Student: The target is the YueH-like protein from Bacillaceae: MKIRKNFLEGMEQKVYIYENKKDEFILIAVPDIQWSYSFTYDEDNIQTKLLESLQGRVSKETAGTLSSRIVQWTSEM

The starting minibinder is: SIREALAFAIIQGARNGEEDSPEFDALLDRFDEAVEKNPDADELDVDLDDSMSAIEALKKIIDAIEAAS

Tutor: Every structure and outcome here comes from comparing computed models, and none is measured.

Student: Binder V35 only grazes target N20 and D23. Is V35L predicted to improve binding, or is it a liability?

Tutor: It greatly improves predicted binding and becomes the current lead. L35 rests against target D23 and F25, so its extra length probably reaches a surface that valine misses.

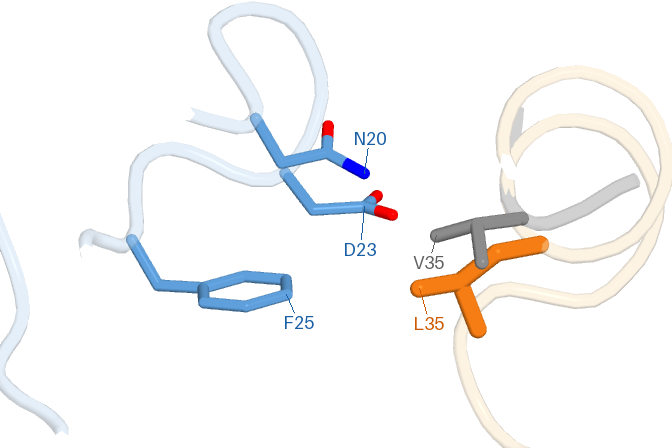
V35L beside target N20, D23 and F25, with the old side chain gray, the new one orange and target residues blue. Throughout, dashed lines are the polar contacts of just the one model drawn; the text follows the consensus of the predictions, so the two can differ.

Student: In the current lead, R3 touches target F25, E19 hydrogen-bonds to target Y16, and E36 pairs with target K22. Suppose R3N+E19W+L35H+E36W were present. Would the binder be poorer?

Tutor: Yes, far poorer in the prediction. No reliable bound pose emerges, so contacts cannot identify the culprit.

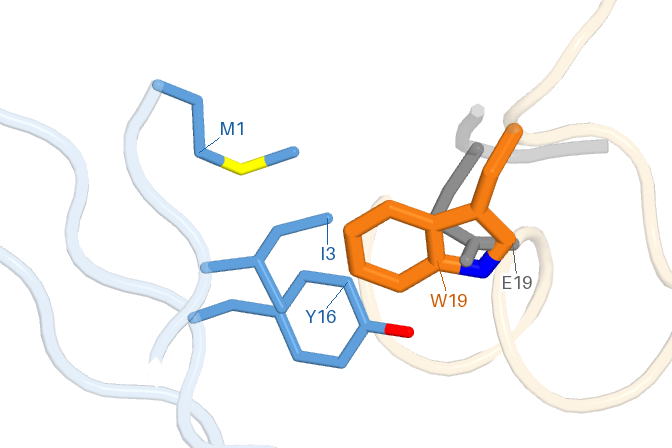
E19W, overlaid on the earlier design's pose, with target M1, I3 and Y16.

Student: Binder L6 and A7 share target L27, L6 also meets target Y18, I10 touches target M1 and Y16, and P39 brushes target D23. What is the expected outcome of L6I+A7V+I10F+P39H?

Tutor: Probably much diminished binding, with no dependable placement. Added branching and bulk may crowd the first helix's contact face, though no replacement is tested alone.

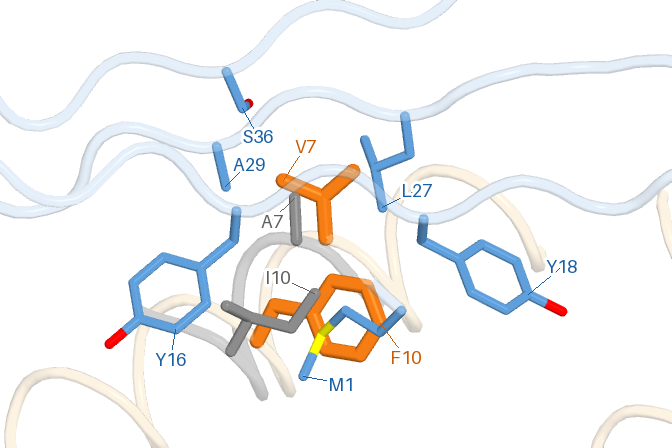
I10F and A7V with target M1, Y16, Y18, L27, A29 and S36.

Student: Binder A14 sits against target P31. Before I put A14G on the order sheet, does it hurt binding?

Tutor: Yes, predicted binding suffers. G14 hardly reaches P31, and binder L35 loses target F25, although binder I10 gains target A29 and binder D20 pairs with target K14. The methyl group may help seat this version of the binder.

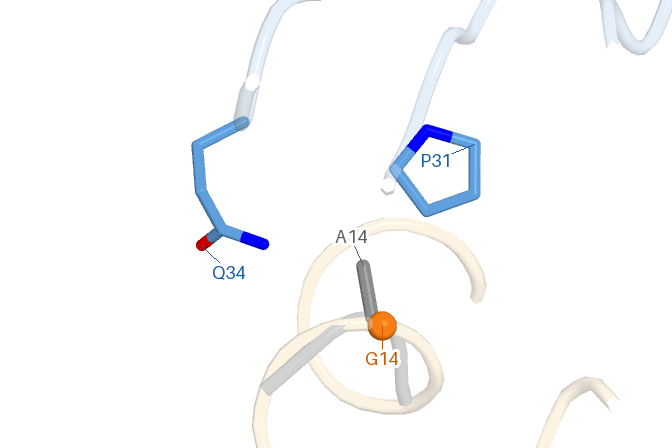
A14G with target P31 and Q34, the old binder overlaid on the new pose.

Student: Binder I10 contacts target M1 and Y16, A14 target P31, and L35 target D23 and F25. Does I10M+A14Y+L35Q improve binding, or is it a liability?

Tutor: It's a large predicted liability, with no trustworthy pose. Tyrosine may be too big at 14, or glutamine too polar at 35, but the effects are inseparable.

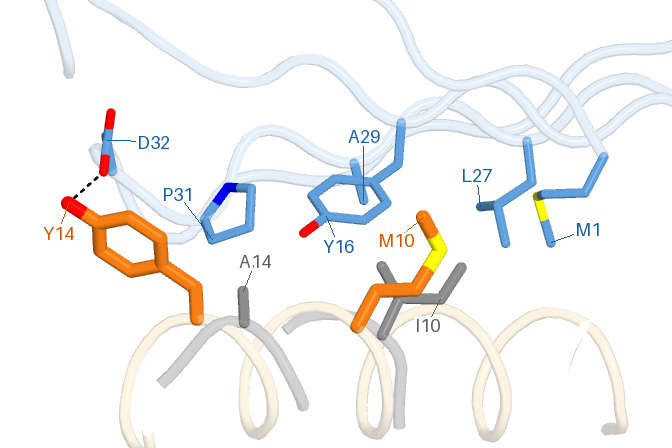
I10M and A14Y with target M1, Y16, L27, A29, P31 and D32.

Student: Binder E36 forms a salt bridge with target K22. Suppose E36A were present. Would binding be poorer?

Tutor: No, it is predicted to be about as good, and the V35L mutant remains the current lead. Alanine still touches K22, suggesting that the charge pair adds little.

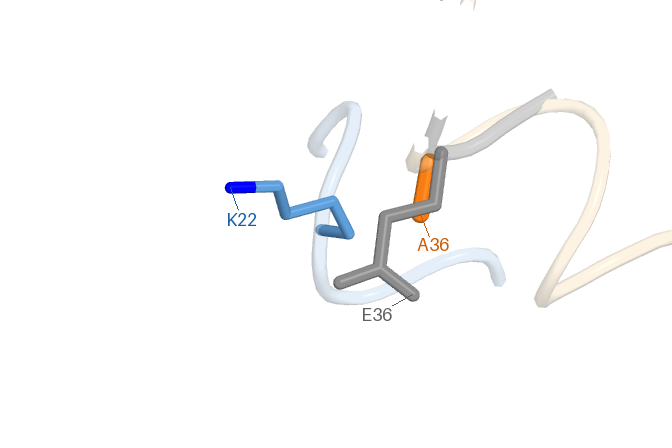
E36A beside target K22.

Student: Binder A7 rests on target L27 and A14 on target P31, while E18 in a loop and D42 in the third helix have no steady partner. What should I expect from A7G+A14G+E18M+D42R?

Tutor: Probably improved binding, making this the current lead. Both glycines touch the target lightly, M18 stays free, and R42 grazes target D23. Binder R3 gains a hydrogen bond to target S38, I10 gains target A29, and I11 gains target Q34, though L35 loses target F25. Smaller residues may let the first helix settle against the target's strands. Since A14G alone is unfavorable, the gain seems to need at least one of its companions.

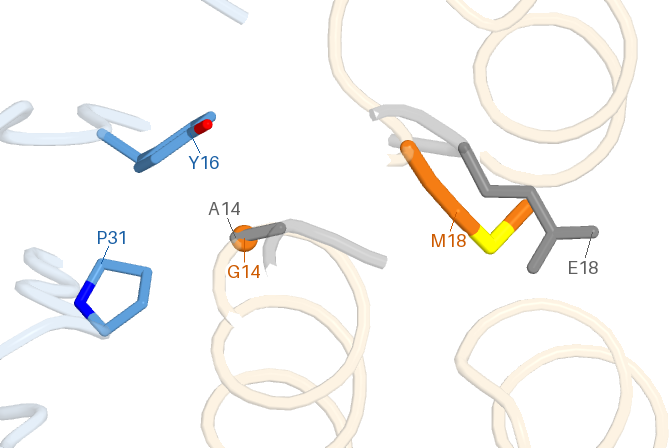
A14G and E18M with target Y16 and P31.

Student: Binder I11 now contacts target P31, Q34 and W35, and F31 contacts target Y18. G14 skims target Y16 and P31, and P39 target D23. Before I order I11A+G14Y+F31W+P39R, does it hurt?

Tutor: Yes, predicted binding suffers badly, and no convincing pose appears. Trimming I11 while enlarging other interface residues plausibly spoils the fit.

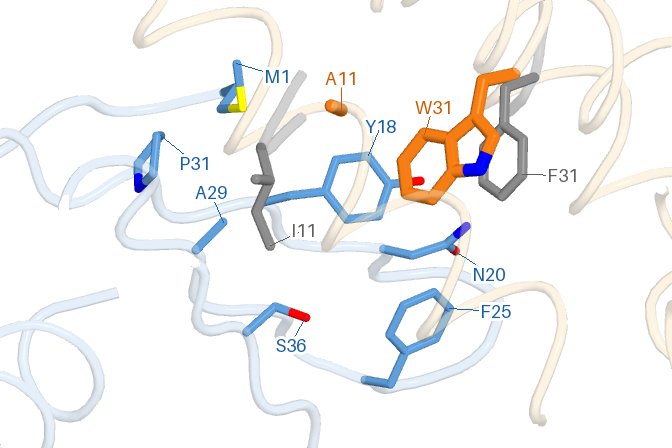
I11A and F31W, overlaid on the earlier design's pose, with target M1, Y18, N20, F25, A29, P31 and S36.

Student: Binder E36 touches target K22, while E43 and D47 make no lasting contact. Does E36A+E43D+D47P improve binding, or is it a liability?

Tutor: Neither; it's predicted to be neutral and is not kept. A36 still meets K22, and the other two stay off the interface.

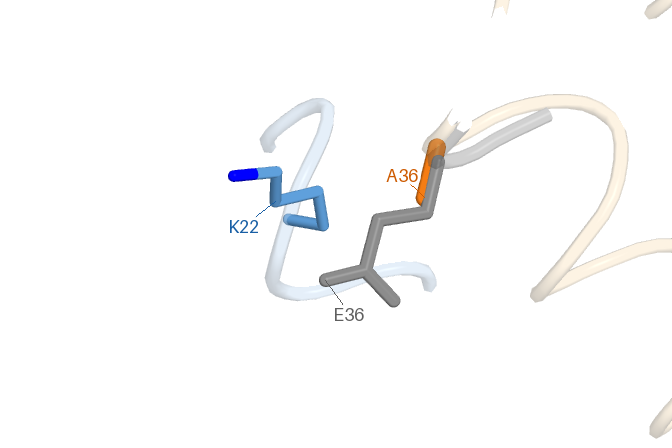
E36A with target K22.

Student: Binder I11 lies against target P31, Q34 and W35, L28 against target M1, and E36 against target K22. Suppose I11N+L28F+E36D were present. Would the binder be poorer?

Tutor: Yes, poorer in the model. N11 touches Q34 and makes a backbone hydrogen bond to it, but gives up P31 and W35. F28 adds target Y18, D36 forms a salt bridge with K22, and binder I10 loses M1. The lost nonpolar packing probably outweighs those additions.

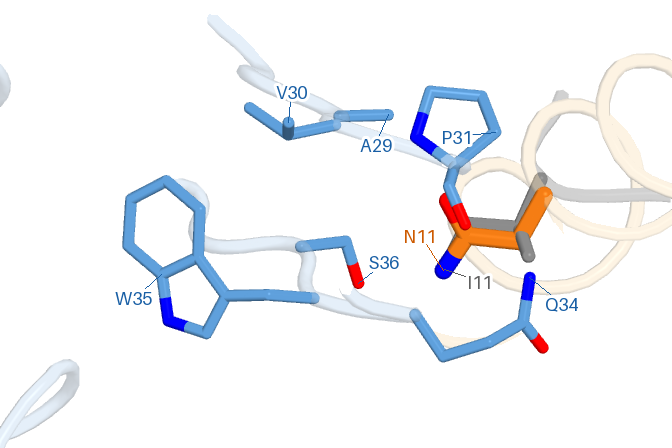
I11N with target A29, V30, P31, Q34, W35 and S36.

Student: The current lead's E36 touches target K22 without a salt bridge. What is the expected outcome of E36A alone here?

Tutor: Probably unchanged binding, so the current lead stands. Alanine keeps the contact, again suggesting that the acid is dispensable.

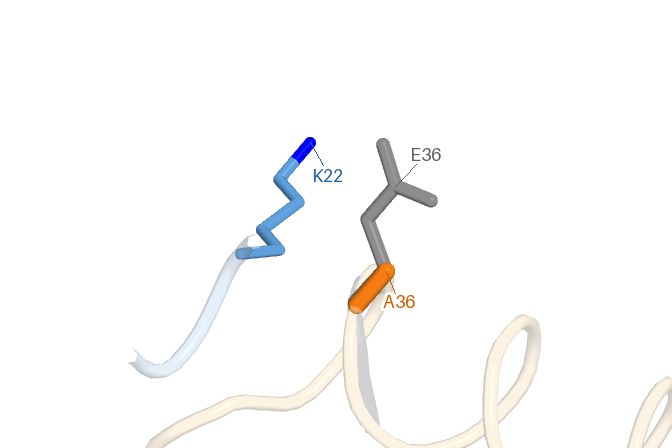
E36A next to target K22.

Student: Binder D47 lies in a loop, with no steady target partner. Before I order D47P, does it hurt?

Tutor: No, it's essentially neutral in the prediction and is not adopted. Proline finds no partner either, and the loop apparently tolerates its rigidity.

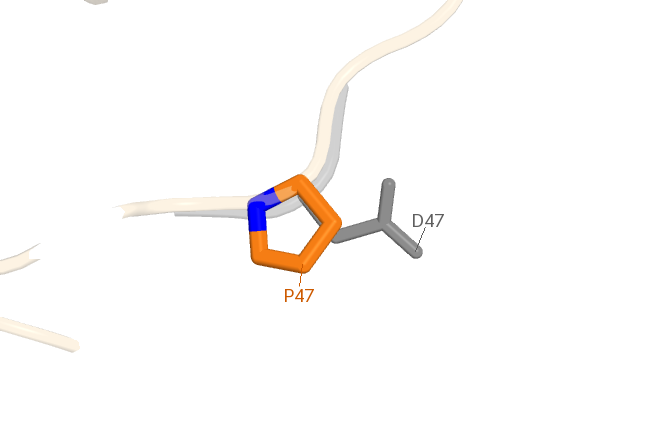
D47P, with no target residue close enough to draw.

Student: Binder G13 in the first helix and L48 in a loop lack stable contacts, while E36 meets target K22. Does G13F+E36A+L48G improve binding, or is it a liability?

Tutor: It improves predicted binding and becomes the current lead. F13 lies against target M1 and Y16, A36 just brushes K22, and G48 stays free. Binder L6 also gains target F25, and R42 settles against target D23. The new ring covering nonpolar surface is a plausible cause, but no mutant isolates it.

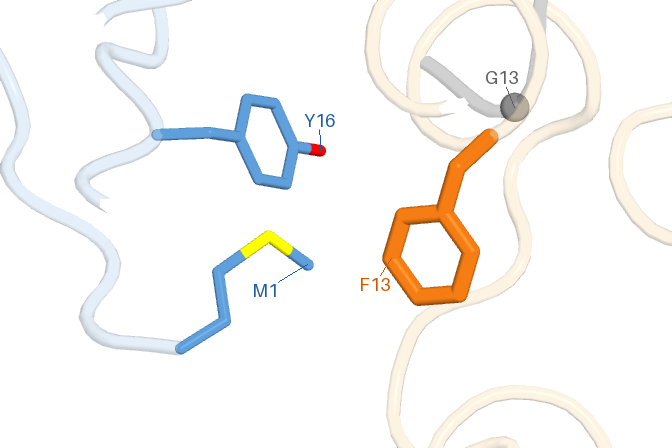
G13F with target M1 and Y16.

Student: Binder F13 covers target M1 and Y16, G14 grazes target Y16 and P31, and I55 in the fourth helix has no steady target contact. Suppose F13Y+G14A+I55E were present. Would binding be poorer?

Tutor: Yes, it is predicted to be far poorer. Y13 keeps the same partners and A14 contacts its pair more fully, while binder R42 loses its packing against target D23. That hardly explains so large a drop. A charge at 55 might disturb the binder's own fold.

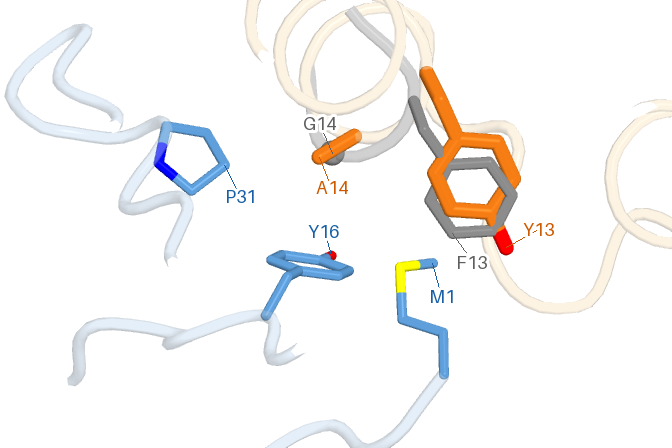
F13Y and G14A with target M1, Y16 and P31.

Student: Binder I10 nestles among target M1, Y16, Y18 and A29. Binder F31 also touches Y18, and D32 hydrogen-bonds to it. What is the expected outcome of I10Y+F31S+D32M?

Tutor: Probably greatly diminished binding. Y10 spreads further and hydrogen-bonds to the backbone of target I17, M32 contacts target Y18, N20 and F25, and binder D29 takes over the hydrogen bond to Y18. However, S31 has no steady contact, and binder L6 loses target Y18, F25 and L27. The new contacts seem to come at the expense of more valuable packing.

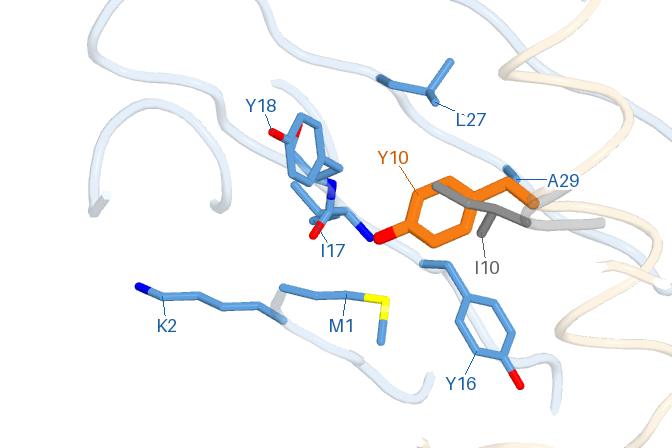
I10Y with target M1, K2, Y16, I17, Y18, L27 and A29.

Student: Binder D49 is a loop residue without a regular target contact. Before I order D49S, does it hurt?

Tutor: No, predicted binding is essentially unchanged, and the current lead stays. S49 remains off the interface. Binder R42 loses its packing against target D23, which suggests that contact matters little.

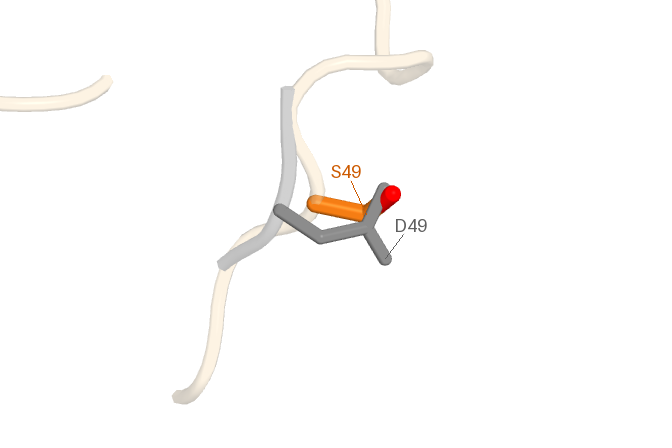
D49S, with no target residue near enough to show.

Student: Which design is best overall?

Tutor: The one carrying A7G+G13F+A14G+E18M+L48G+V35L+E36A+D42R. It has a confidently modelled interface and is predicted to bind far better than the start.

Its sequence is: SIREALGFAIIQFGRNGMEDSPEFDALLDRFDEALAKNPDARELDVDGDDSMSAIEALKKIIDAIEAAS

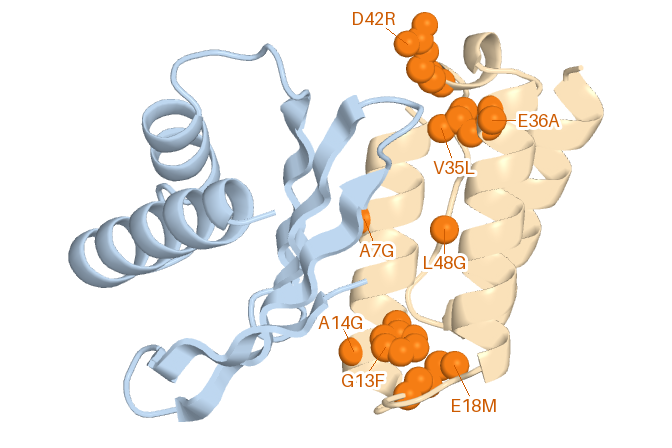
The final complex, with the target pale blue, the binder pale orange and side chains that differ from the start as orange spheres.

Student: What does this target want from a binder?

Tutor: The predictions favor a nonpolar helix face against its strands. That means aliphatic binder L6 on target Y18, F25 and L27, I10 among target M1, Y16, Y18 and A29, and I11 on target P31, Q34 and W35, plus aromatic F13 on target M1 and Y16. Binder positions 7 and 14 are best kept small, with glycine favored only in combination.

On the second helix, hydrophobic L28 and F31 and hydrogen-bonding D32 surround target Y18, and leucine at 35, beside target D23, is the one replacement shown to help by itself. Polar contacts complete the interface: binder R3 with target S38, E19 with target K14, and R42 with target D23. Binder positions 36, 47 and 49 appear tolerant.

The predictions disfavor combinations that put aromatic bulk at binder positions 10 or 14, or polar side chains at 11, 31, 35 or 55, even where new hydrogen bonds form.